Designing a minibinder against a DUF1573 domain

An exposed isoleucine, at the start of a target strand, is the most distinctive residue of this site on a DUF1573 domain-containing protein from Sphingobacteriaceae. A 93-residue helical minibinder gathers several hydrophobic side chains around it. All structures, and all gains, losses and ties, are computed estimates rather than measurements.

Target sequence: MKINKLAFAGILSMACLVSACGNGTKTNVAKAAQGDSVAGDTTQQKGQEALGKIEFEETAFDFGQVKEGEVVQHTFTFTNVGEAPVILSEVNASCGCTTPHYSKSPVLPGKKGEVKVAFDSKGQVGKQQKIVTVMSNATNGISTVQLRGEVQKAN

Starting binder: DFYFKYYKKKGKGARAFLQFFNFLLNYNGGSMTREDFLNQANKDFKGLMKILIKLYRKNRSLFERFARRAARYYGYDEEEFLEDMEEFIEELQ

Here is the predicted structure of the unmutated complex.
Amino acid sequence: MKINKLAFAGILSMACLVSACGNGTKTNVAKAAQGDSVAGDTTQQKGQEALGKIEFEETAFDFGQVKEGEVVQHTFTFTNVGEAPVILSEVNASCGCTTPHYSKSPVLPGKKGEVKVAFDSKGQVGKQQKIVTVMSNATNGISTVQLRGEVQKAN
Amino acid sequence: DFYFKYYKKKGKGARAFLQFFNFLLNYNGGSMTREDFLNQANKDFKGLMKILIKLYRKNRSLFERFARRAARYYGYDEEEFLEDMEEFIEELQ
Repeated sequence: MKINKLAFAGILSMACLVSACGNGTKTNVAKAAQGDSVAGDTTQQKGQEALGKIEFEETAFDFGQVKEGEVVQHTFTFTNVGEAPVILSEVNASCGCTTPHYSKSPVLPGKKGEVKVAFDSKGQVGKQQKIVTVMSNATNGISTVQLRGEVQKAN
Repeated sequence: DFYFKYYKKKGKGARAFLQFFNFLLNYNGGSMTREDFLNQANKDFKGLMKILIKLYRKNRSLFERFARRAARYYGYDEEEFLEDMEEFIEELQ
């Protein structure tokens, strides 16, 4: 059985009424009080009642094997399966050798958007996984897509 | 060598950082062995740092929500994990 909070400080005297509730530990209360961001977060959630949601058709593309110097290009397509327009706010790659391009206009509910990725394999011999982070106003506000494969030395 | 330097010597912050990215990779159904991820992180560590720092600066709320999800996924204390990540990020700025 779980030693729950009663054993928190030891066994005895924890007679623990409210003090076992003291698991309500500073954590919850302190975070809320400390946060005061409640107003911001709560208010923004109201603006988010009609929110978009991103659903990628695939989140990883295996480019197989390429020779060093080749540029790998791939388009990740997503659908807005939510109820409000989706706007991509940031799309960033894990290295400068990877350049993302993405839908800048709002993607309406039911419509598709794109994240195009170009990976320049110069200087990148070996097994590769390039991560692209997609941030948006959707309910799933962070998504990742990735290229993976192997870059071979040119003969 | 960034991995070895940061994971072995910088302690909890670097570990939390790498675990957060491993979580993001697997969040959308992707799967990568720990070893493969660590090898790739060693190659792209600076880029991964910049992505997280940018998220931290531009949308602290979103950063915190996903950091807490990562902590729960791995069974870590949410406040400690978040604190470790924030300390690491602030040292790098």

That isoleucine is the target's Ile142, contacted by binder Leu24, Leu55, Leu62 and Phe66. Every substitution below is in the binder, and each variant is compared with the working design, the best so far.

Leu55→Tyr + Ser61→Asn + Leu62→Phe replaces two leucines lying against target Ile142 and a serine with no steady contact. Predicted effect: weaker binding. No reliable pose emerges; the aromatic rings may crowd this patch.

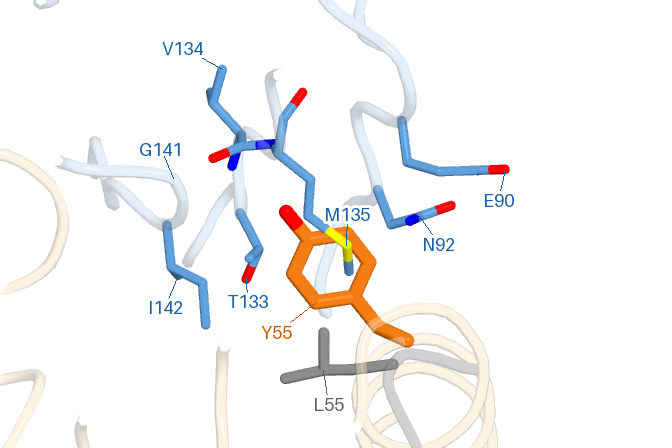
Leu55→Tyr on the earlier pose near target Met135 and Ile142, with the old side chain gray, the new orange and the target blue. Dashes in these pictures mark polar contacts in a single prediction; a bond that most other predictions lack is treated as absent in the text.

Gly30→Ala + Lys54→Arg changes a loop glycine grazing target Gln146 and Arg148, and a lysine bonded to target Glu90 and Asn92. The variant looks like a better binder in the model and becomes the working design. The pose shifts: Ala30 rests on target Thr59 and makes a backbone hydrogen bond to Gln146, while Arg54 keeps both polar links. A better-seated loop may help, though either substitution could be responsible.

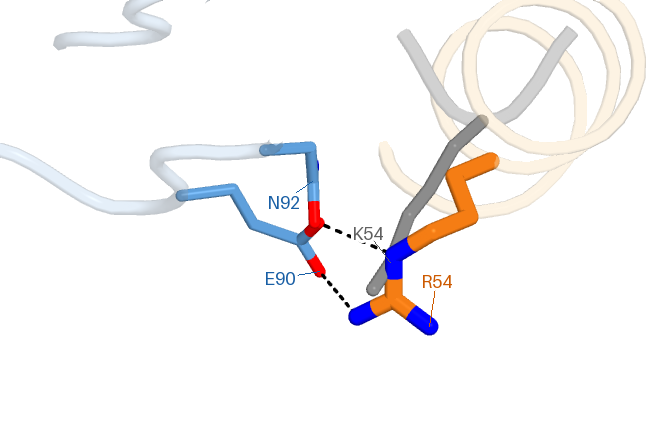
Lys54→Arg beside target Glu90 and Asn92.

Asp77→Ser alters a loop residue with no steady target contact. Introduced here, it is a predicted improvement and is carried forward. Ser77 makes no steady contact either, and the shifted pose loses Arg54's bond to target Asn92, so the contacts don't explain the gain.

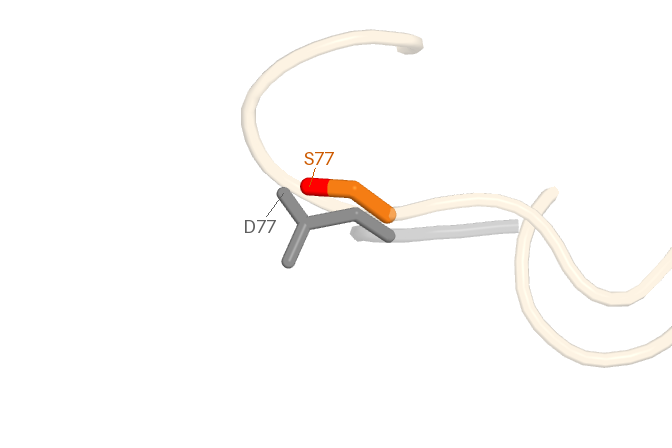
Asp77→Ser, with no target residue close enough to draw.

Phe37→Tyr + Lys43→Asn + Phe66→Tyr involves rings that brush target Ile131 and lean on Ile142, respectively, and a lysine hydrogen-bonded to target Lys127's backbone. Adding these should make binding much weaker. The model cannot place the binder confidently, perhaps because hydroxyls suit these greasy spots poorly or asparagine lacks lysine's reach.

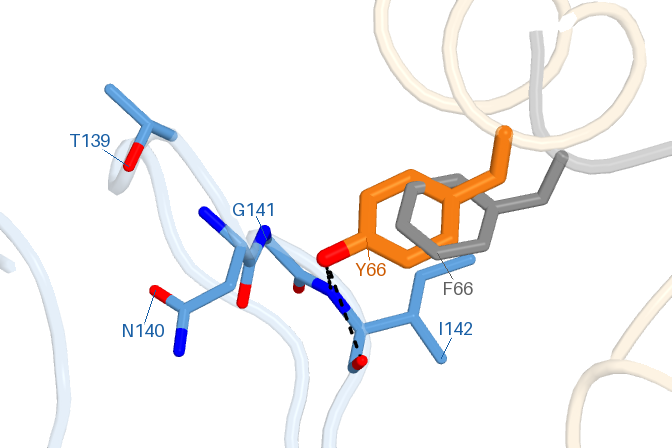
Phe66→Tyr near target Gly141 and Ile142.

Ala30→Asp + Gln40→Phe + Leu62→Arg replaces contacts with target Thr59 and Gln146, with Gln129, and with Gly141 and Ile142, respectively. Expected effect: greatly weakened binding, with no dependable pose. Putting charges at two nonpolar contacts is a plausible cause.

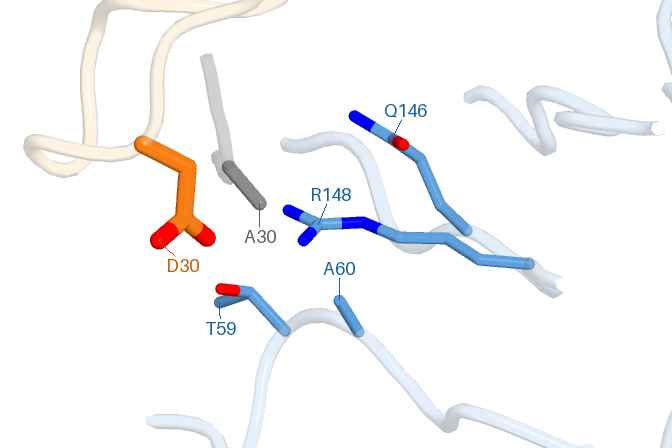
Ala30→Asp on the earlier pose near target Thr59, Gln146 and Arg148.

Lys8→Leu + Phe21→Ile + Ala30→Gly changes a lysine without steady contact, a ring skimming target Thr133, and the alanine on target Thr59. Computationally, this looks like a far worse binder, lacking a convincing pose. The starting design docked with Gly30, so disturbed packing within the binder may contribute.

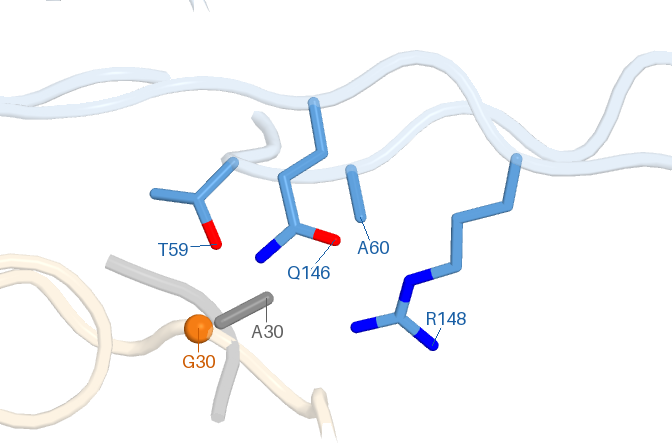
Ala30→Gly on the earlier pose near target Thr59 and Gln146.

Leu25→Ile + Ala41→Pro alters a leucine against target Ile131 and Thr144 and a helix 3 alanine without steady contact. The pair is a large predicted setback. Ile25 only grazes the target, and binder Gln40, Lys43 and Asp44 each lose a contact. Proline, lacking a backbone NH, probably distorts their helix.

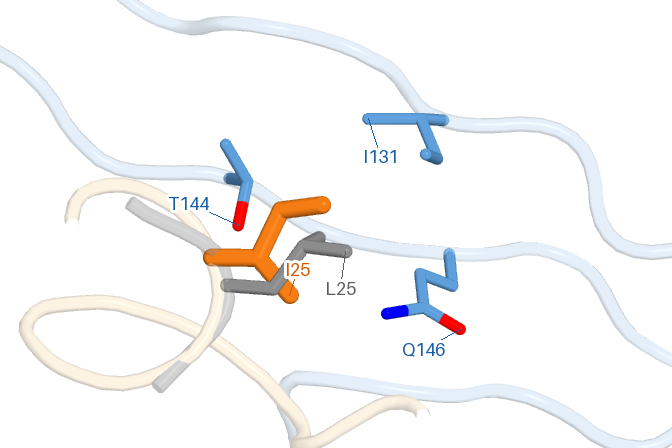
Leu25→Ile near target Ile131, Thr144 and Gln146.

Leu62→Lys replaces the leucine covering target Gly141 and Ile142. It should make binding far weaker, and no trustworthy pose remains. As with the earlier arginine, a charge seems unwelcome on this hydrophobic patch.

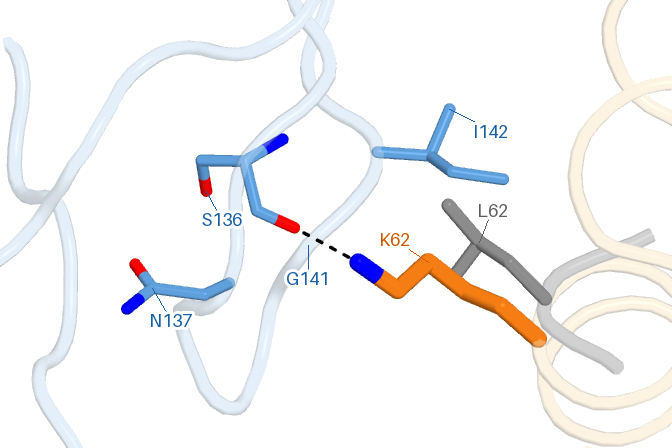
Leu62→Lys near target Gly141 and Ile142.

Gln40→Leu + Lys43→Glu replaces the side chains hydrogen-bonded to the backbones of target Gln129 and Lys127. Modelled effect: much weaker binding, without a reliable pose. In this background, losing both bonds may leave helix 3 poorly anchored.

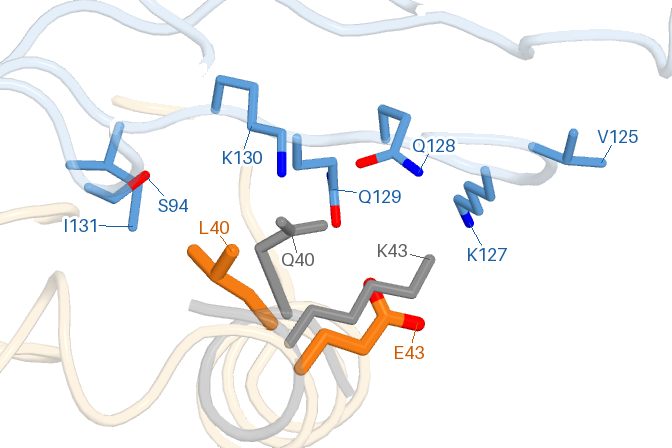
Gln40→Leu + Lys43→Glu on the earlier pose near target Lys127, Gln129 and Ile131.

Leu25→Ala + Phe66→Ser shrinks residues resting on target Ile131 and Ile142, respectively. This looks like a much poorer binder in the prediction. Both small side chains hardly reach the target, and Ala30 loses its bond to target Gln146. Lost hydrophobic burial is the likely cost.

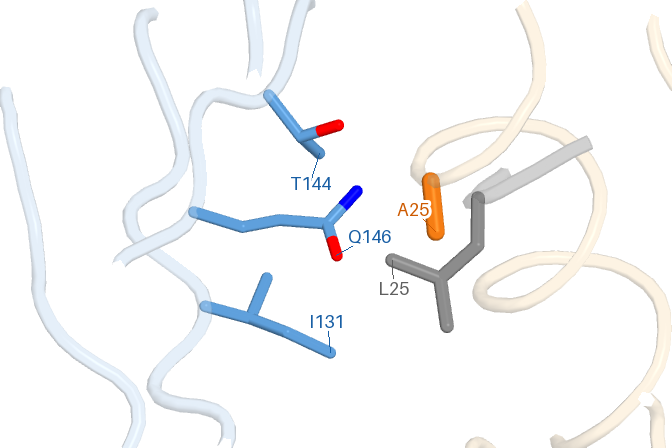
Leu25→Ala near target Ile131, Thr144 and Gln146.

Leu25→Ile alone reshapes the side chain touching target Ile131 and Thr144. It is a roughly neutral change for predicted binding and is not adopted. Ile25 retains the Ile131 contact, which points toward proline as the trouble in the earlier pair.

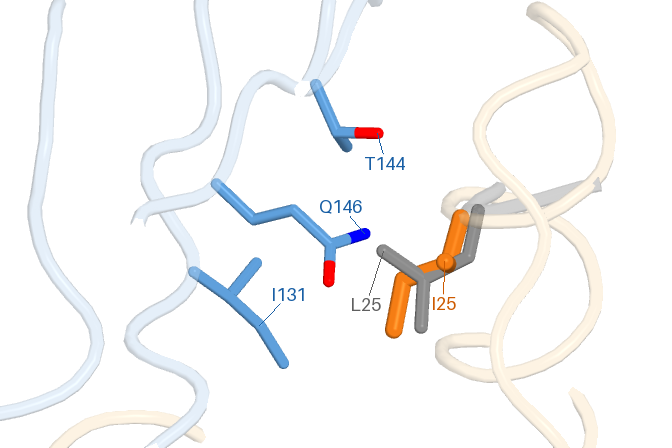
Leu25→Ile near target Ile131 and Thr144, with the old binder laid onto the new pose.

Lys43→Glu alone reverses the charge of the residue bonded to target Lys127's backbone. Adding it should weaken binding. Glu43 hydrogen-bonds to target Gln128 instead, apparently an inadequate replacement in this setting.

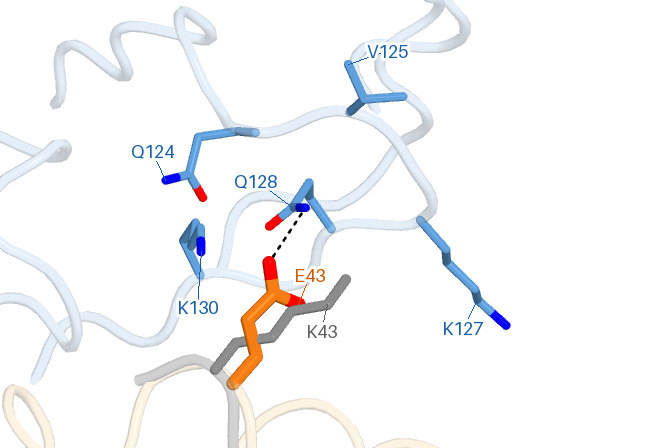
Lys43→Glu near target Lys127 and Gln128.

Leu25→Phe + Ile51→Leu changes the residue on target Ile131 and Thr144 and the one on target Asn92 and Thr133. Predicted effect: sharply weaker binding, with no settled pose. Either new shape could fit badly.

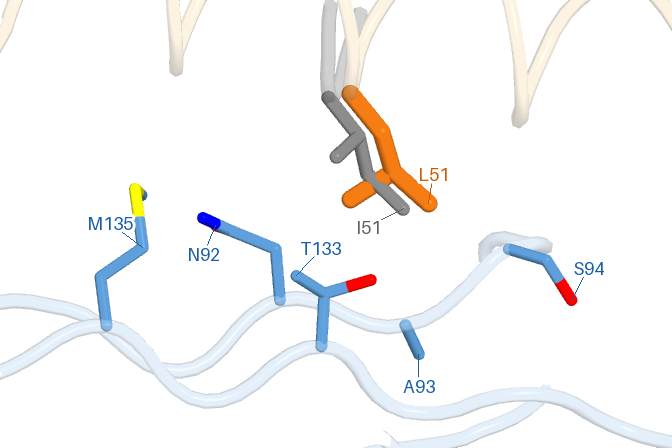
Ile51→Leu near target Asn92 and Thr133.

Asn28→Gln + Lys43→Tyr + Arg54→Asn replaces hydrogen bonds to the backbones of target Ile142 and Lys127, and a salt bridge to Glu90. The variant looks far worse in the model, which finds no confident placement. Polar contacts depend on reach, and all these side chains change length or shape.

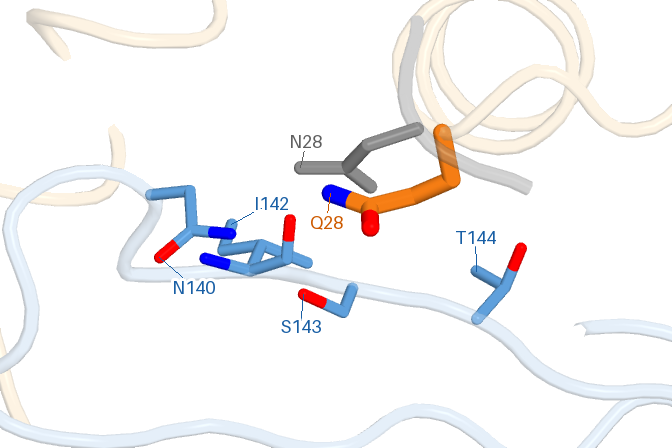
Asn28→Gln on the earlier pose near target Ile142, Ser143 and Thr144.

Ile51→Leu alone moves a methyl branch in the residue against target Asn92 and Thr133. It is a major predicted setback, leaving no reliable pose. This could by itself account for the result with Phe25, and suggests that isoleucine's shape matters here.

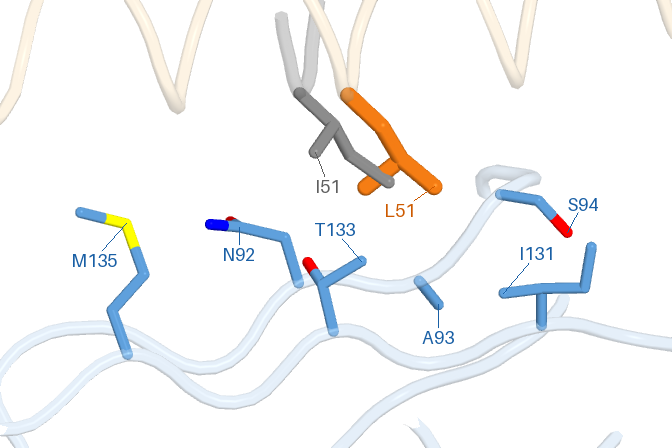
Ile51→Leu near target Asn92, Thr133 and Met135.

Leu25→Ile + Gln40→Leu + Lys43→Glu changes the residues contacting target Ile131, Gln129 and Lys127, respectively. Adding them should make binding tighter, and this becomes the working design. Ile25, Leu40 and binder Leu48 all meet target Ile131, binder Asp36 gains a hydrogen bond to Gln129, and Glu43 has no steady contact. Ile25 was neutral alone and the other two fared very badly without it, so the likely explanation is a hydrophobic cluster that depends on the combination.

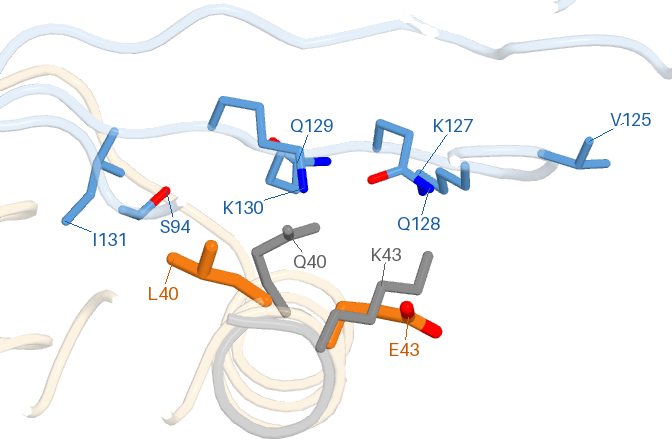
Gln40→Leu + Lys43→Glu near target Lys127, Gln129 and Ile131.

That variant is the overall best, predicted to bind far better than the start through a confidently modelled interface. It carries Leu25→Ile + Gly30→Ala + Gln40→Leu + Lys43→Glu + Lys54→Arg + Asp77→Ser.

Final binder: DFYFKYYKKKGKGARAFLQFFNFLINYNGASMTREDFLNLANEDFKGLMKILIRLYRKNRSLFERFARRAARYYGYSEEEFLEDMEEFIEELQ

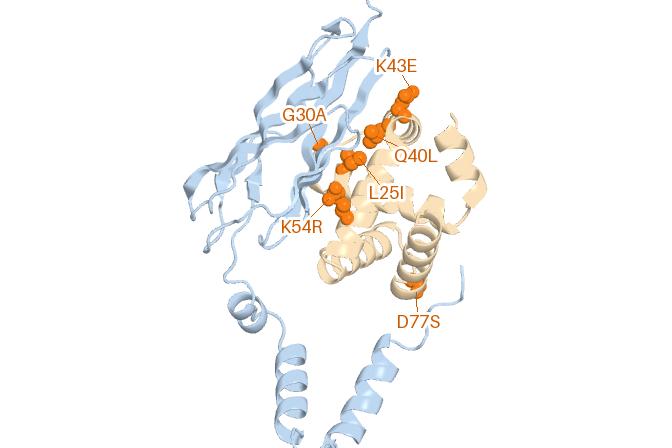
The final complex, with the target pale blue, the binder pale orange and substituted side chains as orange spheres.

The predictions favor covering both of the target's exposed isoleucines with nonpolar side chains: binder Leu24, Leu55, Leu62 and Phe66 around Ile142, and Ile25, Leu40 and Leu48 around Ile131. Between them, binder position 51 prefers isoleucine to leucine against target Asn92 and Thr133.

Polar contacts frame these patches in the model. Binder Leu24, Asn28, Ala30 and Ser31 hydrogen-bond along the target strand bearing Thr144, Gln146 and Arg148. Binder Asp36 and Asp44 pair with target Lys127 and Lys130, and binder Lys58 with target Glu90.

The predictions argue against charge at binder position 62, proline within helix 3, and shrinking positions 25 and 66 together. They favor giving up the backbone hydrogen bonds from positions 40 and 43 only as part of the combined change that includes Ile25.